Student: The target is a STAS domain-containing protein from Streptomycetaceae: MTSTPRPDTAAETTAAGENRLHIPLHGDLDHENADTLVRDVTARLAARPGASDLRLDCAGLGHIDSMGLSALLMIHRHARAARVRLHLDDRPAHLERLLRLTGTLDHLTGQGGTQRGTEASQAEAPTDGPS

The starting binder is a nanobody: QVQLVESGGGLVQAGGSLRLSCAASGSIFGLMLTGWYRQAPGKQRELVATILSNGMIQYADSVKGRFTISRDNAKNTVYLQMNSLKPEDTAVYYCRHLFLRGGDYYSYWGQGTQVTVSS

Backbone model:
């Protein structure tokens, strides 16, 4: 006797897999464009209240300064408030390194994620302080 | 080039307060953020709070509402005000500056200051 299959989610499937906002990112993310990106993402979230996922395609990102990091953090806050899961897809190596160095990787890439010791790998790097 | 000196740690009763200071010397050109991190015995170092060069602040969930990070630009000093301290806040606290220069990131860490919270 096979277990009862889970009910088909057909009533939920129209656009359910397509309930994703996808935004490609290009160029540097800095003071010249950080606020505009946040406003654009916020507007798109408001226009798609049924969205479950926000995917930022990061493959084309250049340099990211503190304004850019702030923008990513603010986007995460807006997505969380809208109950939308944020994804940072195709992160180039320099973005990955920034997120690890700042301790924001798990926060920005995990739904409800917590800092559970990923900072220890950064803290276990060779001592930078004076000896 | 950059030296960081933490101070303000010590022994305090649960429910008490401490203020940590991180004074920086040297050039802050390219500074992206300053962070406070802590490492409890037998545990990995964890992020506590950051302040970005533009003033944006982030806190670990475990300290929100109890800890406040701030910066005095005239003194190149970052503070961590710790209120309502609990025994689980016991750790060595480290200050860190992160710079972006020439497409690369550079971290400078202080030597750490011990915070001990007794029940």
């Amino acid at each position: 006797m096979t277990s009862t299959p889970r009910p088909d989610t057909a009533a939920e499937t129209t656009a359910a897999g397509e309930n994703r906002l996808h935004i490609p990112l290009h160029g540097d993310l800095d003071h010249e464009n950080a606020d505009t990106l946040v406003r654009d993402v916020t507007a798109r979230l408001a226009a798609r209240p049924g969205a479950s996922d926000l995917r930022l395609d990061c493959a084309g990102l250049g340099h990211i300064d503190s304004m850019g990091l702030s923008a990513l953090l603010m986007i995460h806050r807006h997505a969380r408030a809208a109950r939308v899961r944020l994804h940072l897809d195709d992160r180039p190596a320099h973005l990955e390194r920034l997120l690890r160095l700042t301790g924001t990787l798990d926060h920005l890439t995990g739904q409800g994620g917590t800092q559970r010791g990923t900072e220890a790998s950064q803290a276990e790097a060779p001592t930078d302080g004076p000896s | 080039q950059v030296q960081l000196v933490e101070s303000g740690g010590g022994l305090v009763q649960a429910g008490g307060s401490l203020r940590l200071s991180c004074a920086a010397s040297g050039s802050i050109f390219g500074l992206m953020l300053t962070g406070w991190y802590r490492q409890a015995p037998g545990k990995q170092r964890e992020l506590v709070a950051t302040i970005l060069s533009n003033g944006m602040i982030q806190y670990a969930d475990s300290v929100k509402g109890r800890f406040t990070i701030s910066r005095d630009n005239a003194k190149n000093t970052v503070y961590l005000q710790m209120n309502s301290l609990k025994p689980e806040d016991t750790a060595v606290y480290y200050c860190r500056h992160l710079f972006l220069r020439g497409g690369d990131y550079y971290s400078y860490w202080g030597q750490g200051t011990q915070v001990t919270v007794s029940s």

Where do they meet?

Tutor: Mainly along two largely helical stretches of the target, Asp65 to Met74 and Arg97 to Thr102, where leucines lie among polar side chains. All structures and outcomes here are computed predictions, not measurements. Numbering is sequential along each chain, without an antibody scheme. Each step builds on the best design so far, called the reference.

Student: The first step is M32Q with M56Q. In CDR1, Met32 touches target Asp65, Ser66 and Leu98; in CDR2, Met56 touches target Ser70, Leu73 and Met74. What happens?

Tutor: The variant ranks lower, with no reliable pose. Glutamine is about as long as methionine but polar, so it probably suits those leucines less well.

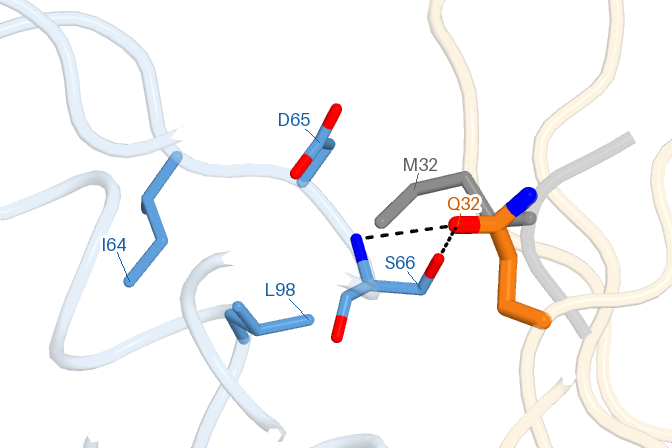
M32Q near target Asp65, Ser66 and Leu98, with the old side chain gray, the new one orange and target residues blue. These views use one predicted model apiece and draw its polar contacts as dashes; the text counts only contacts that most of the models share.

Student: Next come L52A, Q58W, R96S and Y105F. In CDR2, Leu52 meets target Leu69 and Ser70, and Gln58 meets Leu73. In CDR3, Arg96 hydrogen-bonds to the target's Leu101 backbone, and Tyr105 rests against Arg97, Leu98 and Leu101.

Tutor: This underperforms in silico, so the starting design stays. Its placement is uncertain. Alanine may leave a gap at position 52, but the four effects cannot be separated.

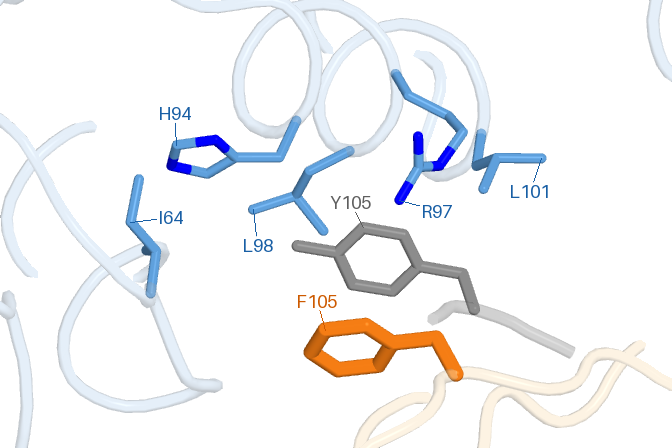
Y105F laid onto the earlier pose, near target Arg97, Leu98 and Leu101.

Student: What about S53G and N54S in CDR2? Ser53 hydrogen-bonds to target Ser66, while Asn54 bonds to target Ser70 and touches Met67.

Tutor: A large predicted gain makes this the reference. The pose shifts, and Gly53 only grazes target Ser66. Ser54 keeps both of asparagine's contacts and adds a backbone hydrogen bond to that serine. Flexible glycine and a shorter neighbor may together let the loop settle against the helix.

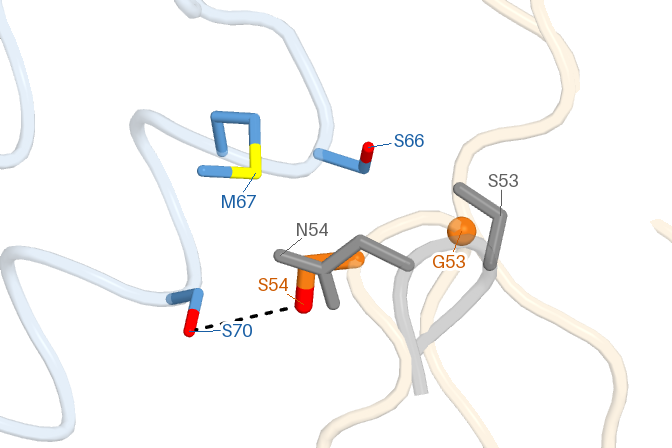
S53G and N54S beside target Ser66, Met67 and Ser70.

Student: Then L98I, L100V, Y105I and S107T, all in CDR3? Binder Leu98 touches target Leu101, Leu100 touches target Asp65, and Ser107 hydrogen-bonds to target Asp128. Tyr105 now bonds to the target's Ile64 backbone and Arg97 while covering Leu98 and Leu101.

Tutor: It ranks far lower. In a shifted pose, Ile98 meets target Thr102, Val100 makes little contact and Thr107 has no steady partner. Ile105 still packs but lacks tyrosine's hydrogen bonds, and binder Asp104 loses its salt bridge to target Arg97. All four replacements branch close to the backbone, which may distort the loop.

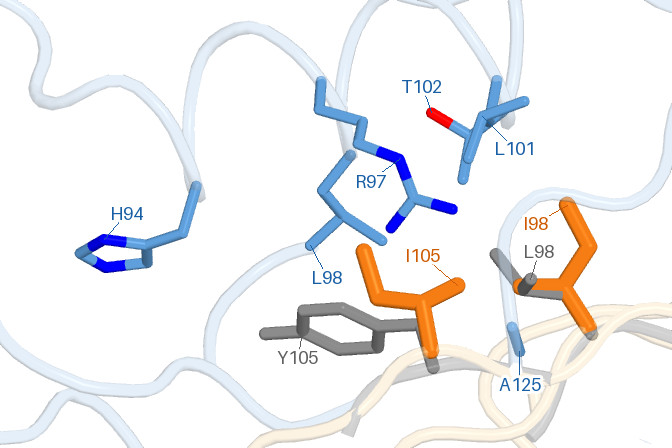
Y105I and L98I near target Arg97, Leu101 and Thr102, with the old binder laid onto the new pose.

Student: How do L31Y, L33Y, L52G and Y105K fare? In CDR1, Leu31 brushes target Ser66 and Leu33 brushes Thr102, while binder Leu52 and Tyr105 cover target leucines.

Tutor: The variant is expected to be a much weaker binder, and no dependable pose emerges. Glycine removes a side chain and lysine swaps a ring for a charge, plausibly weakening the packing on both helices.

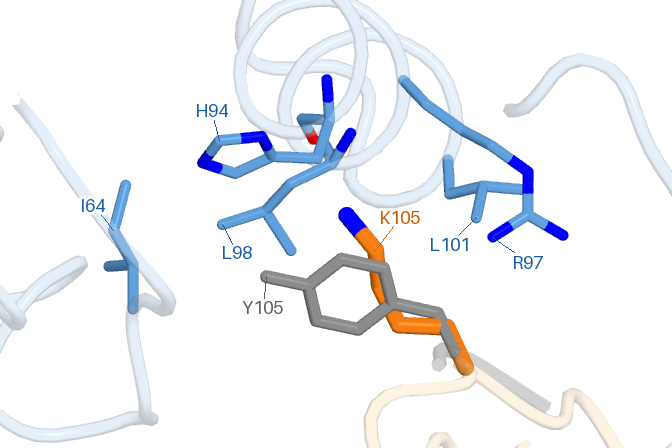
Y105K laid onto the earlier pose, near target Ile64, Arg97 and Leu101.

Student: And G53N, S54D, R96V and L98F? Gly53 and Ser54 sit by target Ser66, and binder Leu98 by target Leu101. Arg96 reaches the target's Leu101 backbone and Pro126, and forms a salt bridge with Asp128.

Tutor: That is far inferior by the score, with no trustworthy contacts to inspect. Larger residues at 53 and 54 may crowd the turn, though the CDR3 substitutions could also matter.

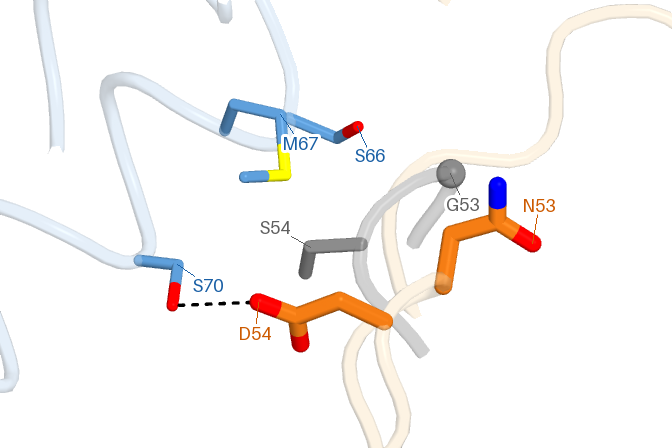
G53N and S54D beside target Ser66, Met67 and Ser70.

Student: Next is G53Y with Y105N. Gly53 skims target Ser66, and Tyr105 spans target Ile64, Arg97, Leu98 and Leu101.

Tutor: The predicted loss is large, and the pose unresolved. Tyrosine may be too bulky for the turn, while asparagine is probably too short to span that patch.

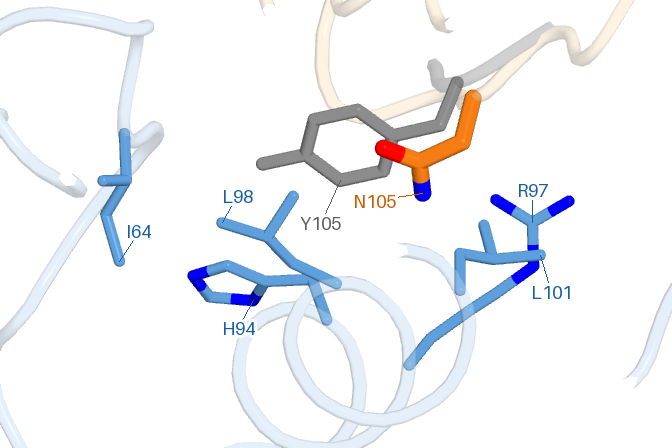
Y105N laid onto the earlier pose, near target Ile64, Leu98 and Leu101.

Student: What of R96E and S107H, where both old residues contact target Asp128?

Tutor: The pair underperforms heavily in silico and cannot be placed reliably. Glutamate would put a negative charge near that aspartate, so repulsion is plausible, but histidine's share is unknown.

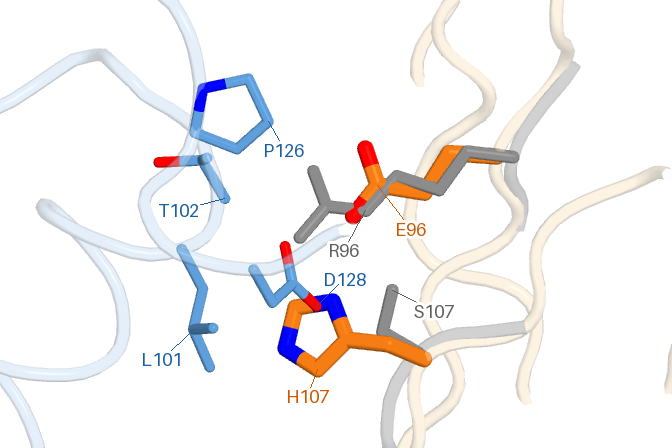
R96E and S107H laid onto the earlier pose, near target Leu101, Pro126 and Asp128.

Student: Now T34R, S54G, Q58N and D104E. Thr34 in CDR1 has no steady contact. Ser54 bonds to target Ser66 and Ser70, Gln58 grazes target Leu73 and Arg77, and Asp104 pairs with target Arg97.

Tutor: This ranks much lower, leaving the design with S53G and N54S as the reference. There is no convincing pose to explain why, although losing the Ser54 hydroxyl could cost a hydrogen bond.

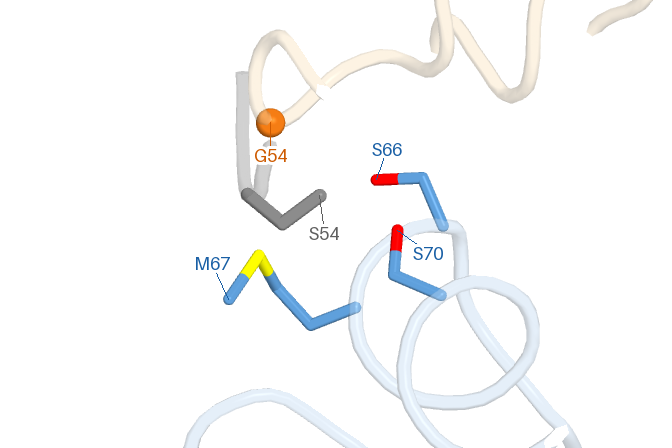
S54G beside target Ser66, Met67 and Ser70.

Student: What about I28T, M32F, M56F and Y106E? Binder Ile28 and Tyr106 lack steady contacts. Met32 still meets target Asp65, Ser66 and Leu98, and Met56 lies along target Ser70, Leu73, Met74 and Arg77.

Tutor: It outperforms the reference in silico, and all four are carried forward. Phe32 keeps methionine's partners and adds target Leu69 and Thr102, while Phe56 covers the same residues as before. Thr28 and Glu106 remain unengaged. Elsewhere, binder Gln58 and Trp109 gain hydrogen bonds to target His107 and Asp128, respectively. The broad rings probably fill the hydrophobic surface better, though no substitution is tested alone.

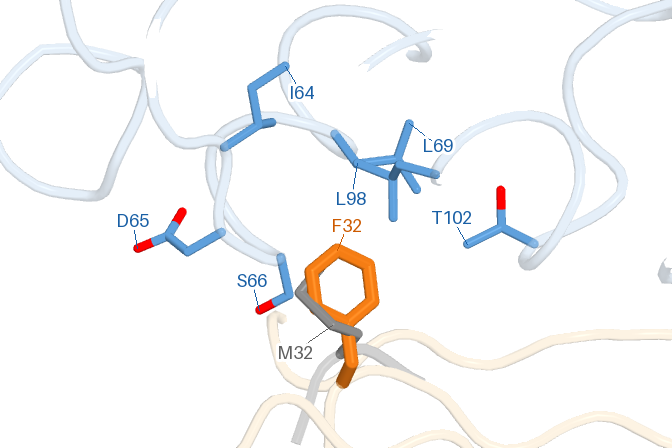
M32F among target Asp65, Ser66, Leu69, Leu98 and Thr102.

Student: Then L52Y and F56P? Leu52 rests on target Leu69 and Ser70, with Phe56 further along the same helix.

Tutor: A large predicted loss follows, without a settled pose. Tyrosine may overfill leucine's space, and proline both removes the aromatic surface and constrains the backbone.

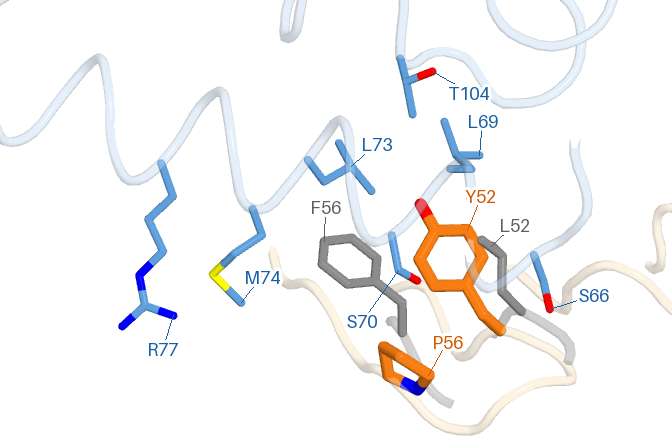
L52Y and F56P near target Leu69, Ser70, Leu73 and Met74.

Student: And Q58L with R96L? Gln58 hydrogen-bonds to target His107, and Arg96 still engages target Leu101, Pro126 and Asp128.

Tutor: This is superior by the score and becomes the reference. The pose shifts: Leu58 lies against target Leu73 and His107, while Leu96 scarcely reaches target Leu101. Framework Tyr37 gains packing and a hydrogen bond to the backbone at target Thr102, and binder Leu52 adds target Leu73. Phe32 loses target Thr102, and framework contacts with target Pro126 and Pro130 disappear. Better packing around the helices seems to outweigh the lost polar bonds, so arginine's salt bridge looks dispensable here.

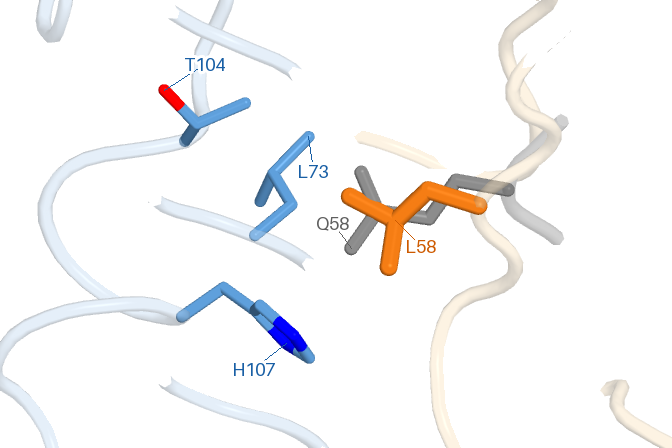
Q58L beside target Leu73, Thr104 and His107.

Student: How about F32L and L52I? Phe32 contacts target Asp65, Ser66, Leu69 and Leu98; Leu52 contacts target Leu69, Ser70 and Leu73.

Tutor: The result ranks far lower. Leu32 misses target Leu69, and Ile52 trades target Ser70 for Ser66. Binder Ser54 also loses its backbone bond to target Ser66 and its contact with Met67. Both replacements are hydrophobic, which suggests that shape matters too.

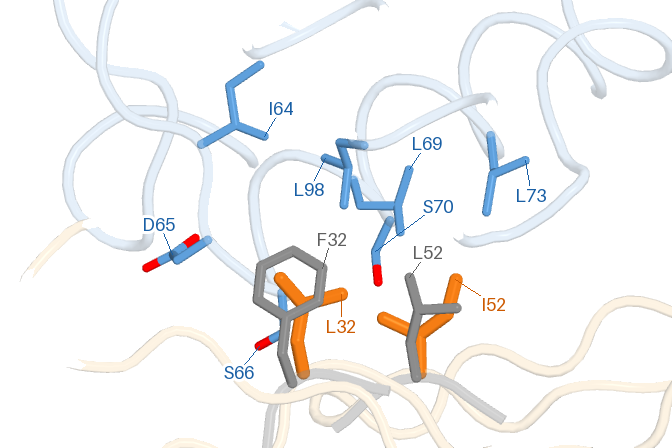
F32L and L52I near target Ser66, Leu69, Ser70 and Leu73.

Student: Next are F32Y, L52R, F56Q and L98Y. The first three old residues line the helix carrying target Leu69 and Leu73, while binder Leu98 lightly touches target Leu98, Leu101 and Thr102.

Tutor: This is expected to be a far weaker binder, and its placement is unclear. Each substitution adds a polar or charged group near target leucines, where shedding water is probably costly.

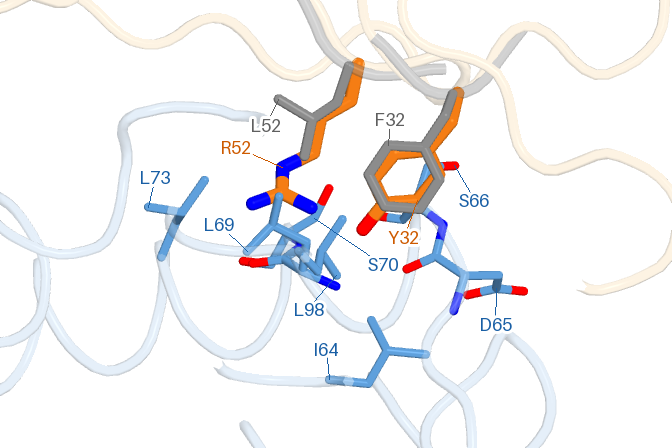
L52R and F32Y laid onto the earlier pose, near target Ser66, Leu69 and Leu73.

Student: What if L98Y comes with Y105A? Binder Leu98 has those same light contacts, and Tyr105 bonds to the target's Ile64 backbone and covers Leu98 and Leu101.

Tutor: It is much inferior by the score, with no credible pose. Alanine can supply neither the ring nor the hydroxyl, and tyrosine at 98 may crowd its surroundings.

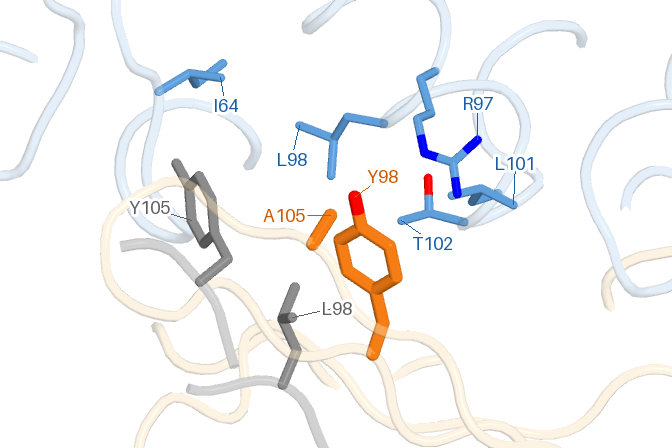
L98Y and Y105A near target Ile64, Leu98, Leu101 and Thr102.

Student: And L58R with D104Q? Leu58 touches target Leu73 and His107, while binder Asp104 now has no steady partner.

Tutor: The predicted loss is large. Arg58 only skims target Gly103 and His107, and Gln104 stays unengaged. Binder Leu52 loses target Leu73, although Ser54 gains packing against target Ser66. A long, charged side chain at 58 likely disrupts the hydrophobic cluster.

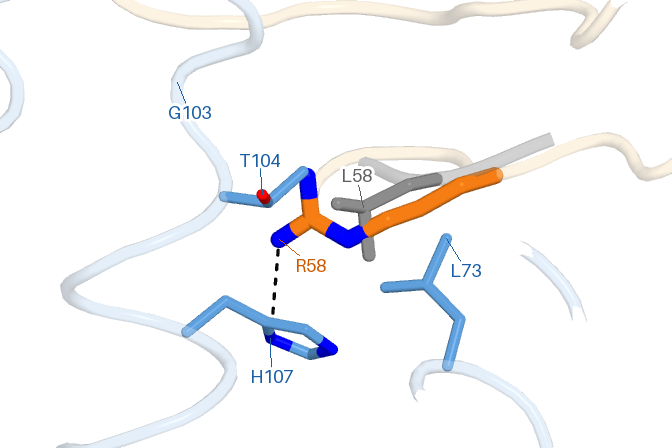
L58R near target Leu73, Gly103 and His107.

Student: Which design is best overall?

Tutor: The one carrying I28T, M32F, S53G, N54S, M56F, Q58L, R96L and Y106E: QVQLVESGGGLVQAGGSLRLSCAASGSTFGLFLTGWYRQAPGKQRELVATILGSGFILYADSVKGRFTISRDNAKNTVYLQMNSLKPEDTAVYYCLHLFLRGGDYESYWGQGTQVTVSS

It ranks far higher than the start and has a confidently predicted interface.

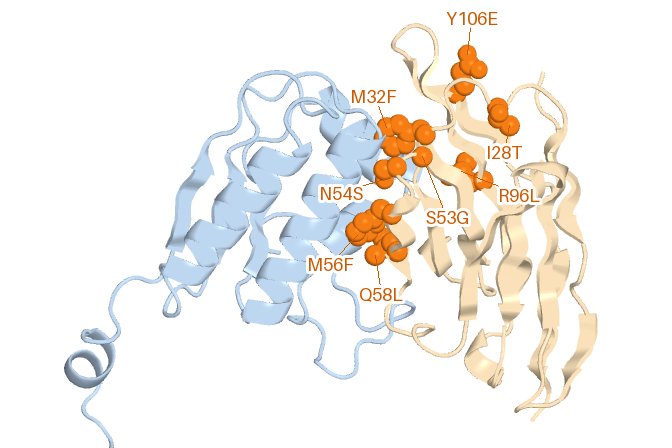
The final complex, with the target pale blue, the binder pale orange and side chains that differ from the start as orange spheres.

Student: So what does this target want from a binder?

Tutor: The predictions favor well-fitted hydrophobic side chains over its leucines: Phe32 reaching target Leu69 and Leu98, and Leu52, Phe56 and Leu58 surrounding target Leu73. They favor a compact turn of Gly53 and Ser54, with the serine hydrogen-bonding to target Ser66 and Ser70. Tyr105 supplies both a ring for target Leu98 and Leu101 and a bond to the Ile64 backbone. The framework contributes too, with Tyr37 bonding to target Thr102 and Asp61 pairing with target Arg80.

They disfavor polar or charged replacements in the hydrophobic cluster, reshaping Leu52, enlarging the turn and replacing Tyr105. Since the substitutions always come in groups, these preferences are firmer for the combinations than for any single position.